# Designing a minibinder against an Acidovorax HPF/RaiA family ribosome-associated protein

Target: MEIHINMGNGMDNRESLERWADAEIRKNLSRFNEGVRRVEVHLSDVNHDRGGADDKRCVIEALVPQHAPVVATHNAPTVDEAFRGAEAKLQRALDSALGKLKDQRDRTSIRTQPELLQP

Starting binder: HEEEDEEFERLVEDIGEPFEYYMRGFYENNRDFFEDEDDLEEEFDDIIEFLARRFVREYERRNGRDYEQYEEEVYRRQRRRWREFLREQRRRQ

The two are predicted to dock like this:
């Protein structure tokens, strides 16, 4: 699993945030290491666009082979809360995406017996 | 003025396929987790805003021109498209 951390305009302490986010992904998404090729984290400040108190946004993209990218987003007052919210949503979405890939494979195997697939 | 309209429509056409790919995937992976349709629409709006900025910036780099003035209209057009999509899904339930 490759991990890439992207910081938007207005984000201070970029190196510290990058190290922190990398460590959090490795810790909390380790169960997806075999199913996910790459994770990209996008942290930004978005208050002027929404006019609200939740001015930190985290977008996490997970590249799953043979599937559209799995994307999650969360807005919160702090970077930590935005990241944790997006991460929880991402895990839920990854479980769904990986479950659908398994179901599609099972249907194909059931419909096409091994004897029929032999050259 | 008409050149600007053609240029904007070309931008919208060129970034449409990436938008479709991301947003359909997002819906398929998340549709079962939202009981409140307003929450799902909010998530769509947030993703669309992110993508509009990203794709317009990528288009700027490819063409060597400034397209920042179109970013807001790209967002509004995509938001309208995907809100209509969500209404259609509700009717099919």
């Amino acid at each position: 699993m490759e991990i890439h951390i992207n910081m938007g305009n207005g984000m201070d302490n970029r190196e510290s945030l990058e190290r922190w986010a990398d460590a959090e992904i490795r810790k909390n998404l380790s169960r997806f290491n075999e199913g996910v090729r790459r994770v990209e984290v996008h942290l930004s400040d978005v208050n002027h666009d929404r006019g609200g108190a939740d001015d930190k946004r985290c977008v996490i993209e997970a590249l799953v082979p043979q599937h559209a990218p799995v994307v999650a987003t969360h807005n919160a007052p702090t970077v930590d809360e935005a990241f944790r919210g997006a991460e929880a949503k991402l895990q839920r979405a990854l479980d769904s995406a990986l479950g659908k890939l398994k179901d599609q494979r099972d249907r194909t195997s059931i419909r096409t017996q091994p004897e029929l697939l032999q050259p | 003025h008409e050149e600007e309209d053609e240029e904007f429509e070309r931008l919208v056409e060129d970034i449409g396929e990436p938008f479709e790919y991301y947003m359909r995937g997002f819906y398929e992976n998340n549709r079962d987790f939202f009981e409140d349709e307003d929450d799902l629409e909010e998530e769509f709006d947030d993703i669309i805003e992110f993508l509009a900025r990203r794709f317009v910036r990528e288009y700027e780099r490819r063409n060597g021109r400034d397209y920042e003035q179109y970013e807001e209209e790209v967002y509004r057009r995509q938001r309208r498209r995907w809100r209509e999509f969500l209404r259609e899904q509700r009717r099919r339930q």

All structures and outcomes here come from comparing computed predictions, and none is measured.

## F26M + F33L + D46H

Problem: Binder Phe26 rests on target Val71 and Phe33 on target Arg92, while Asp46 touches target Thr73 and forms a salt bridge with Arg57. Would F26M + F33L + D46H be preferred over the starting design?

Solution: No, the start is predicted to bind better and remains the running best. The variant has no reliable pose, so the cause is unclear.

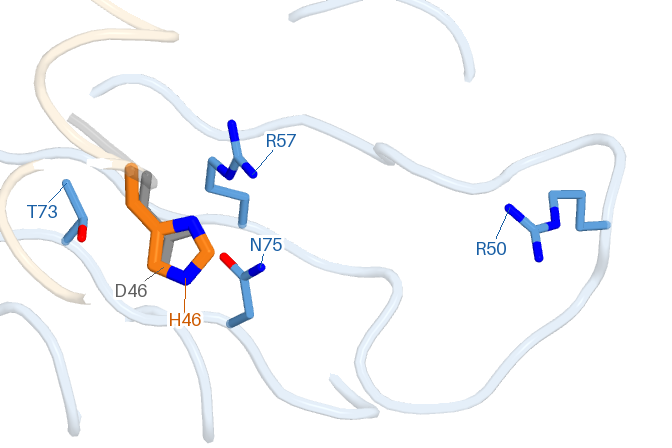
D46H near target Arg57, Thr73 and Asn75, with the old side chain gray, the new one orange and target residues blue. The close-ups each come from a single predicted structure, whose polar contacts are dashed; the text follows the consensus of the predictions, so the two can differ.

## F26H

Problem: Is binding preserved when F26H alone replaces the ring against target Val71?

Solution: Yes, predicted binding is essentially preserved, and the running best stays. His26 hydrogen-bonds to the backbone of Val71, perhaps compensating for lost hydrophobic packing.

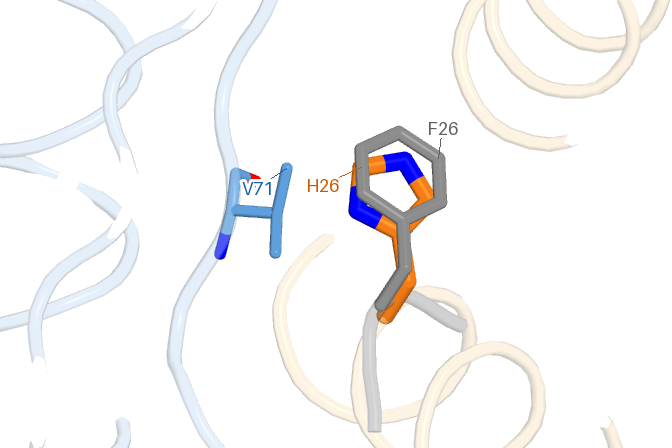
F26H beside target Val71.

## N30D + F33W

Problem: Binder Asn30 grazes target Val71 and Ala93, and Phe33 lies against target Arg92. What is the outcome of N30D + F33W?

Solution: A large predicted reduction, with no dependable pose. A charge near hydrophobic residues or an oversized ring could be responsible.

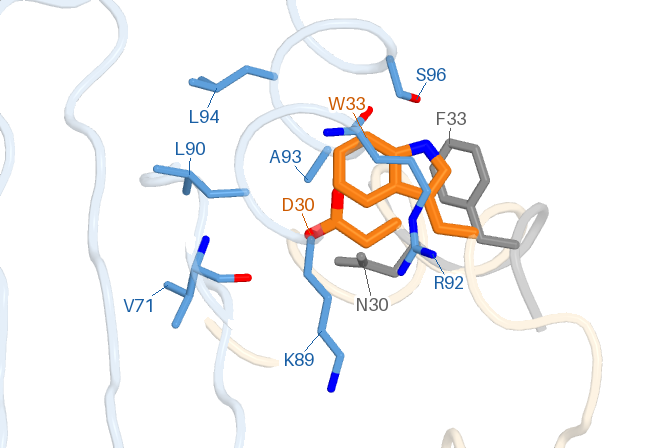
N30D + F33W overlaid on the earlier pose, near target Val71, Arg92 and Ala93.

## N29T + N30Q

Problem: In the binder's first helix, Asn29 contacts target Ala93, which Asn30 only brushes. Is N29T + N30Q worse at binding than the running best?

Solution: No, it is predicted to be far better and becomes the running best. Thr29 settles against target Ala97, while Gln30 contacts Ala93 and hydrogen-bonds to the backbone of Val71. Threonine's methyl group and glutamine's longer reach plausibly suit this site, though their contributions cannot be separated.

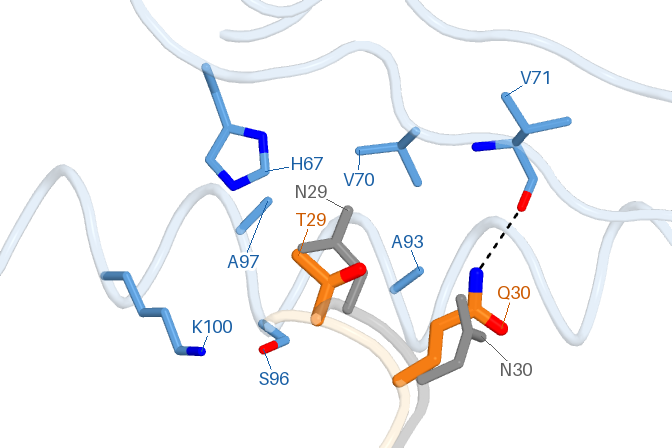
N29T + N30Q near target Val71, Ala93 and Ala97.

## F50W

Problem: Phe50, in the binder's second helix, covers target strand residues His42 and Val59. Is F50W tolerated without loss of affinity?

Solution: Yes, predicted affinity is about unchanged, so Phe50 stays. Tryptophan also reaches target Glu61 and Val71, but binder Arg54 loses its salt bridge to target Glu40, possibly offsetting the gain.

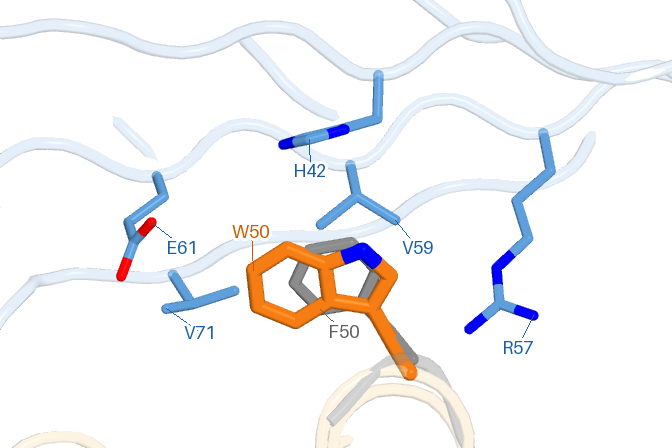
F50W over target His42, Val59, Glu61 and Val71.

## F33Y + E43D

Problem: Binder Phe33 meets target Arg92, and Glu43 forms a salt bridge with target Lys89. Would F33Y + E43D be preferred over the running best?

Solution: No, neither is predicted to bind better, and the pair is set aside. Both interactions survive, which may explain the tie, and Asp43 also touches target Thr73.

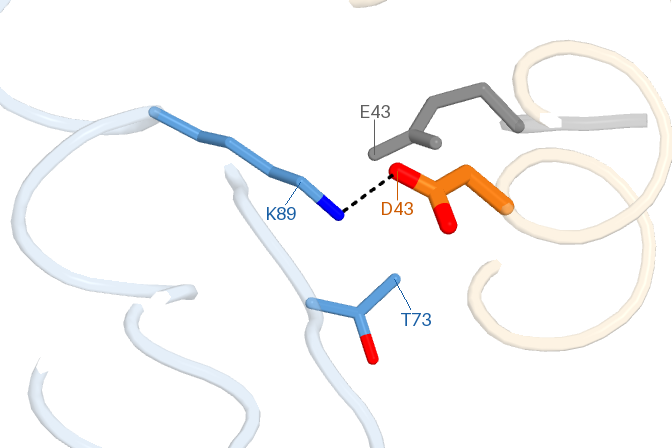
E43D beside target Thr73 and Lys89.

## E42R + R54K + V74E

Problem: Binder Arg54 pairs with target Glu40 and Glu61, while binder Glu42 and Val74 make no lasting target contact. Is binding preserved in E42R + R54K + V74E?

Solution: Preserved and improved, by prediction, so all three carry forward. Lys54 keeps only the Glu61 bridge, and the other two still lack steady contacts. Binder Tyr21 gains packing against target His67, and Phe50 against Val71, but the contacts do not clearly explain the improvement.

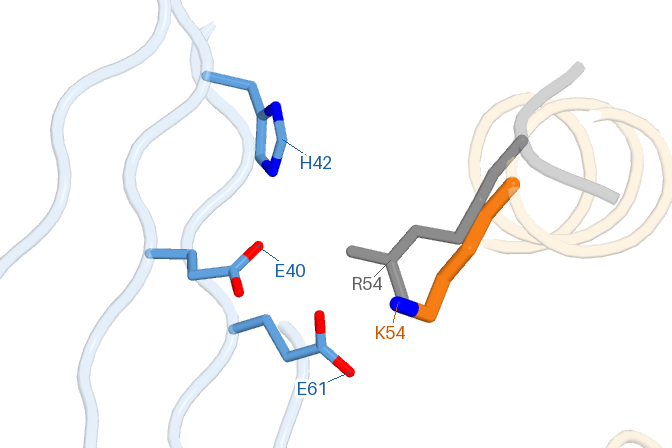
R54K near target Glu40 and Glu61.

## E43N + D46Y + I47L

Problem: Binder Glu43 pairs with target Lys89, Asp46 makes a backbone hydrogen bond with target Arg57, and Ile47 touches target Val71. What does E43N + D46Y + I47L do to binding?

Solution: It reduces predicted binding. Asn43 hydrogen-bonds to target Thr73, Tyr46 lies against Arg57, Thr73 and Asn75, and Leu47 keeps Val71. The Lys89 bridge is gone, and removing two acids from this basic patch is a likely cost.

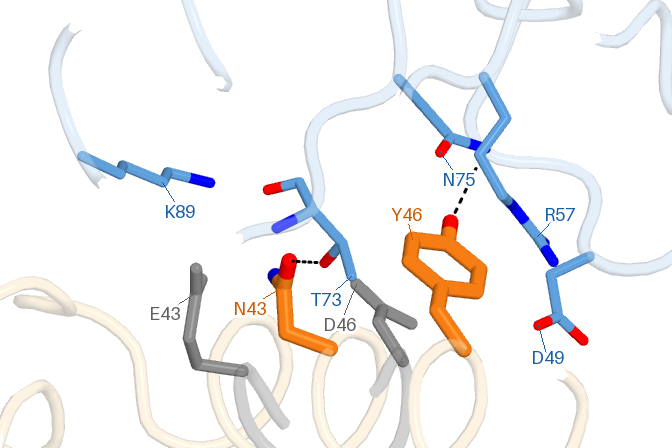
E43N + D46Y near target Arg57, Thr73, Asn75 and Lys89.

## F34L + K54H

Problem: Binder loop residue Phe34 grazes target Arg92, and Lys54 pairs with target Glu61. Is F34L + K54H worse than the running best?

Solution: Yes, it is predicted to be far worse. Neither new residue holds a target contact. Shorter and mostly uncharged, histidine probably cannot replace lysine's salt bridge, though Leu34 may share the blame.

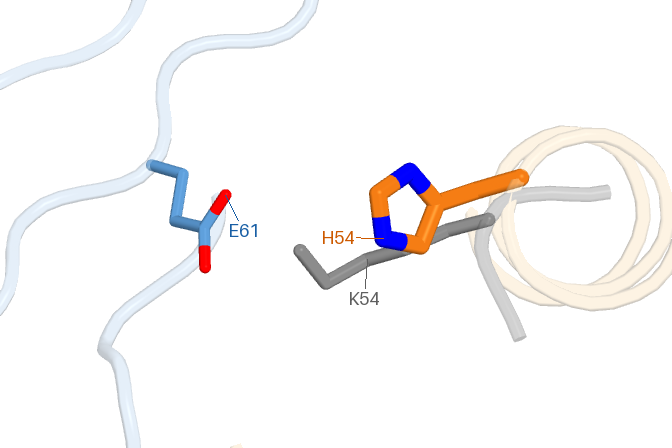
K54H near target Glu61.

## F34Y + F50Q

Problem: Binder Phe34 only skims target Arg92, whereas Phe50 covers target His42, Val59 and Val71. Is F34Y + F50Q tolerated?

Solution: No, predicted affinity falls sharply, and no trustworthy pose emerges. Polar glutamine may cover the two valines poorly.

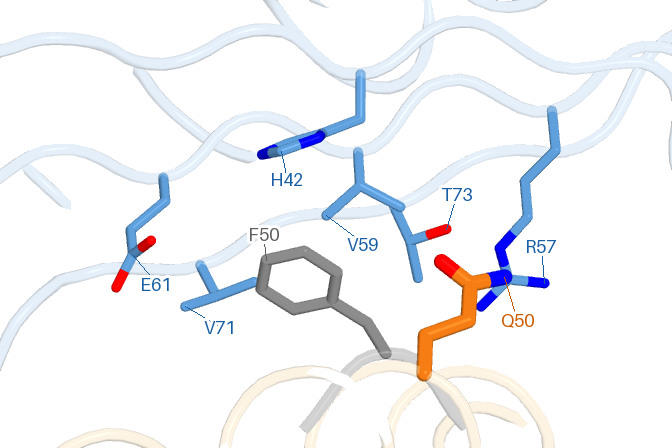
F50Q overlaid on the earlier pose, near target His42, Val59 and Val71.

## F33L + E43K + F50M

Problem: Binder Phe33 contacts target Arg92, Glu43 pairs with target Lys89, and Phe50 lies on the target's strands. Would F33L + E43K + F50M be preferred?

Solution: No, the running best is predicted to bind far better. The variant's placement is uncertain, but Lys43 could repel Lys89, and two aromatic rings are lost.

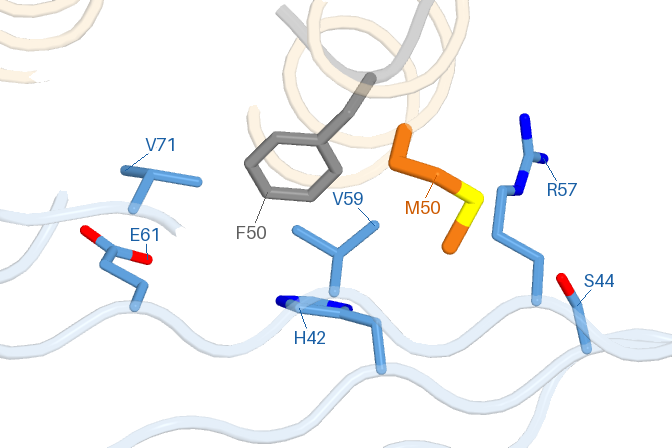
F50M near target His42, Val59 and Val71.

## D14E + Y21G + F50W

Problem: Binder Tyr21 lies along target loop residues His67, Ala68 and Pro69, hydrogen-bonding to the backbone of the first two. Asp14 has no steady partner, and Phe50 covers the target's strands. Is binding preserved in D14E + Y21G + F50W?

Solution: No, predicted binding is reduced. Gly21 merely brushes target Ala68, Glu14 stays unpartnered, and Trp50 adds target Glu61. Since F50W was neutral earlier, losing the tyrosine is the likeliest cause.

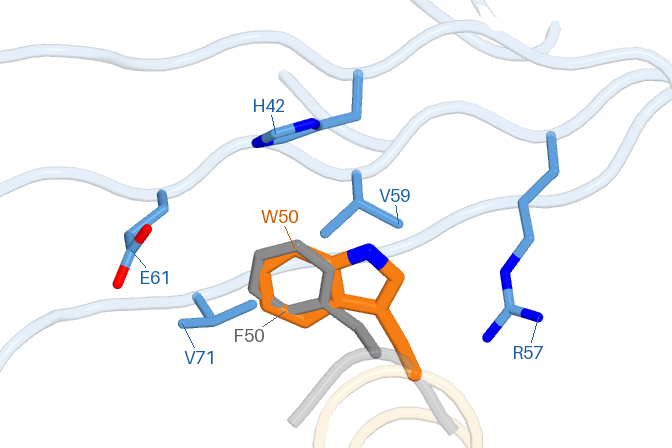
F50W against target His42, Val59, Glu61 and Val71.

## Y21K + K54A

Problem: Binder Tyr21 holds the target loop around Ala68, and Lys54 pairs with target Glu61. What is the outcome of Y21K + K54A?

Solution: A large predicted reduction, without a credible pose. Removing both a packing ring and a charge partner may loosen two anchors at once.

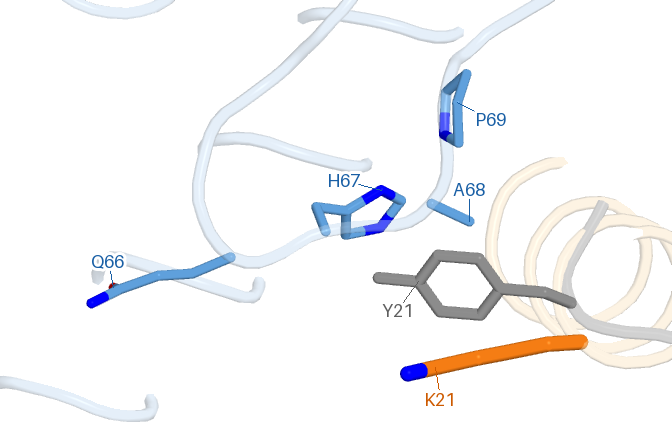
Y21K overlaid on the earlier pose, near target His67, Ala68 and Pro69.

## Y22L + D46Q

Problem: Binder Tyr22 hydrogen-bonds to target Glu61 and contacts Pro69 and Val71, while Asp46 hydrogen-bonds with target Arg57. Is Y22L + D46Q worse than the running best?

Solution: Yes, far worse by prediction. Leu22 keeps only Pro69, and Gln46 just grazes target Thr73 and Asn75. Losing the hydroxyl and the acid probably weakens both sites.

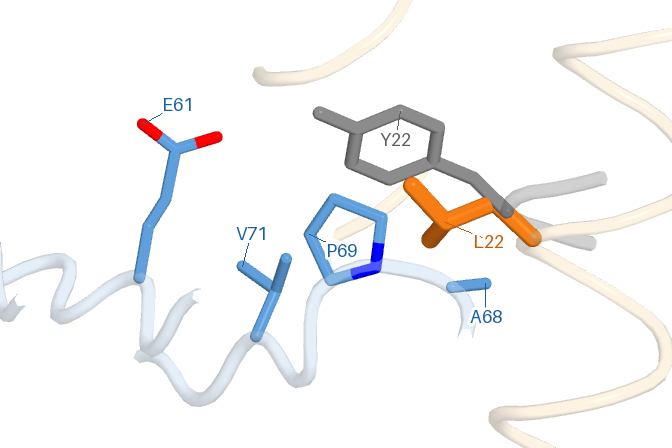
Y22L near target Glu61, Pro69 and Val71.

## F33L + F34T

Problem: Binder Phe33 rests on target Arg92, which Phe34 touches lightly. Is F33L + F34T tolerated?

Solution: No, predicted affinity drops. Leu33 contacts target Arg92 and Ala93, but Thr34 has no steady partner, and binder Thr29 loses target Ser96 and Ala97. The smaller side chains may unsettle this end of the helix.

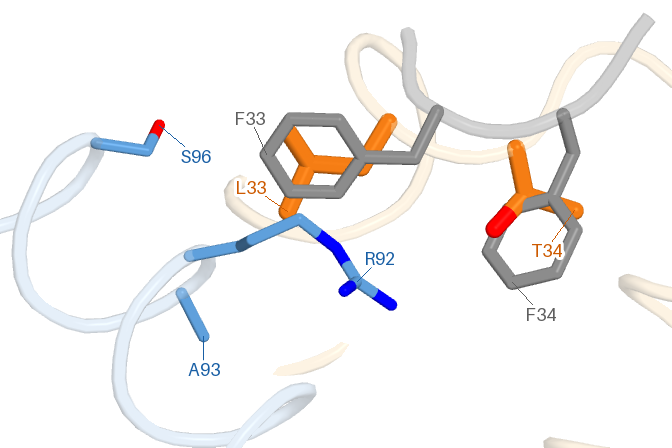
F33L + F34T near target Arg92, Ala93 and Ser96.

## Q30E + F33L + K54N

Problem: Binder Gln30 contacts target Ala93, Phe33 meets target Arg92, and Lys54 pairs with target Glu61. Would Q30E + F33L + K54N be preferred?

Solution: No, the running best is predicted to bind far better. With no reliable pose, an acid beside Ala93 and the missing lysine charge are only suspects.

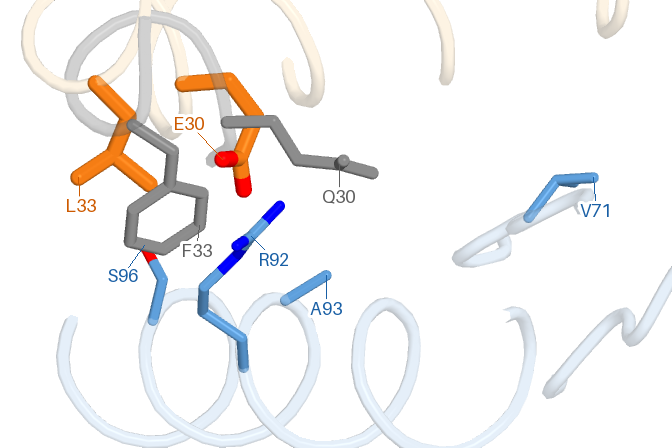
Q30E + F33L overlaid on the earlier pose, near target Val71, Arg92 and Ala93.

## Y21P + Y22F + F50M

Problem: Binder Tyr21 hydrogen-bonds to the target loop and Tyr22 to target Glu61, while Phe50 covers the target's strands. Is binding preserved in Y21P + Y22F + F50M?

Solution: No, predicted binding is greatly reduced, and the pose is uncertain. Both hydroxyls disappear, and proline may distort the binder's helix.

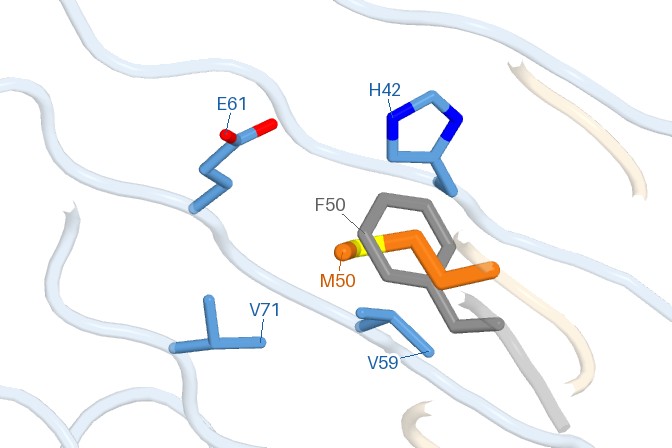
F50M near target His42, Val59, Glu61 and Val71.

## E43Y + F50Q

Problem: Binder Glu43 pairs with target Lys89, and Phe50 covers target His42, Val59 and Val71. What is the outcome of E43Y + F50Q?

Solution: A large predicted reduction, again with no dependable pose. Losing the acid, the ring at 50 or both could account for it.

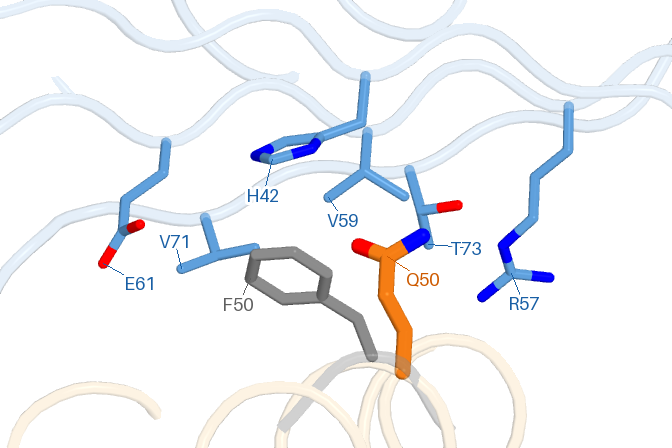
F50Q overlaid on the earlier pose, beside target His42, Val59 and Val71.

## E43D

Problem: Binder Glu43 leans on target Lys89 and forms a salt bridge with it. Is E43D alone worse than the running best?

Solution: No, it is predicted to be better and is kept. Asp43 retains the bridge and touches target Thr73, while binder Thr29 and Phe33 gain target Ala93. The shorter acid may seat the binder more snugly. The earlier tie involving E43D included F33Y and preceded E42R + R54K + V74E, so the benefit may depend on context.

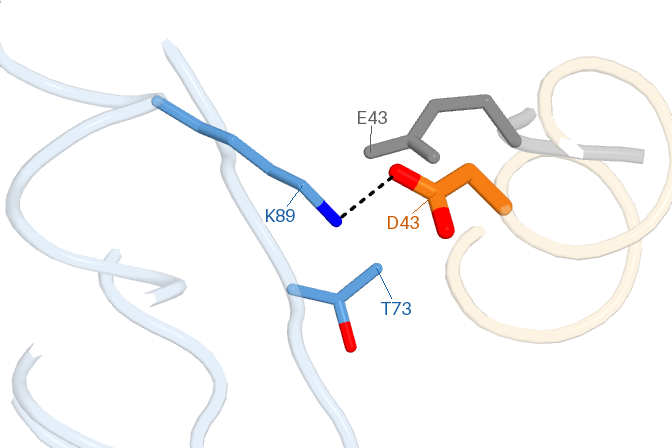
E43D beside target Thr73 and Lys89.

## What this target wants from a binder

The overall best carries N29T + N30Q + E42R + E43D + R54K + V74E. It has a confidently modelled interface and is predicted to bind far better than the start.

Final binder: HEEEDEEFERLVEDIGEPFEYYMRGFYETQRDFFEDEDDLERDFDDIIEFLARKFVREYERRNGRDYEQYEEEEYRRQRRRWREFLREQRRRQ

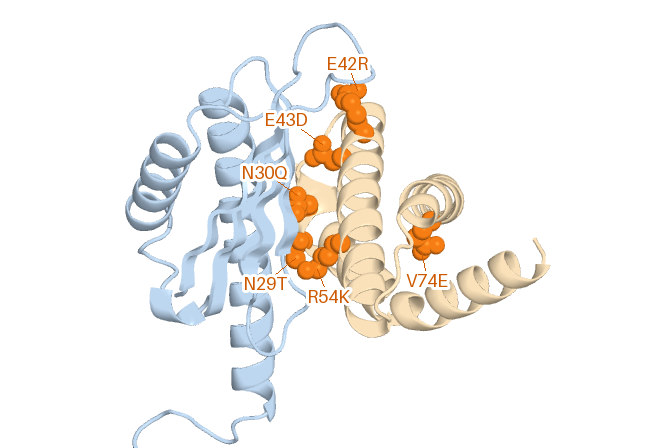
The final complex, with the target pale blue, the binder pale orange and side chains that differ from the start as orange spheres.

In the binder's first helix, the predictions favor Tyr21 against the target loop at Ala68 and Pro69, and Tyr22 donating a hydrogen bond to target Glu61. The largest predicted gain comes from Thr29 and Gln30 together, which fit against target Ala93 and Ala97 and reach the Val71 backbone. An aromatic ring at 33 covers target Arg92.

In the second helix, they favor hydrophobic packing flanked by complementary charges. Binder Ile47 touches target Val71 and Thr73, and Phe50 covers His42, Val59 and Val71, where tryptophan adds no predicted benefit. Binder Asp43 pairs with target Lys89, Asp46 and Glu49 with target Arg57, and Lys54 with target Glu61.

The predictions disfavor variants that remove these tested charges, replace either tyrosine, put an acid at 30 or lose the ring at 50. Each of those changes comes with other mutations, so its individual cost remains an inference.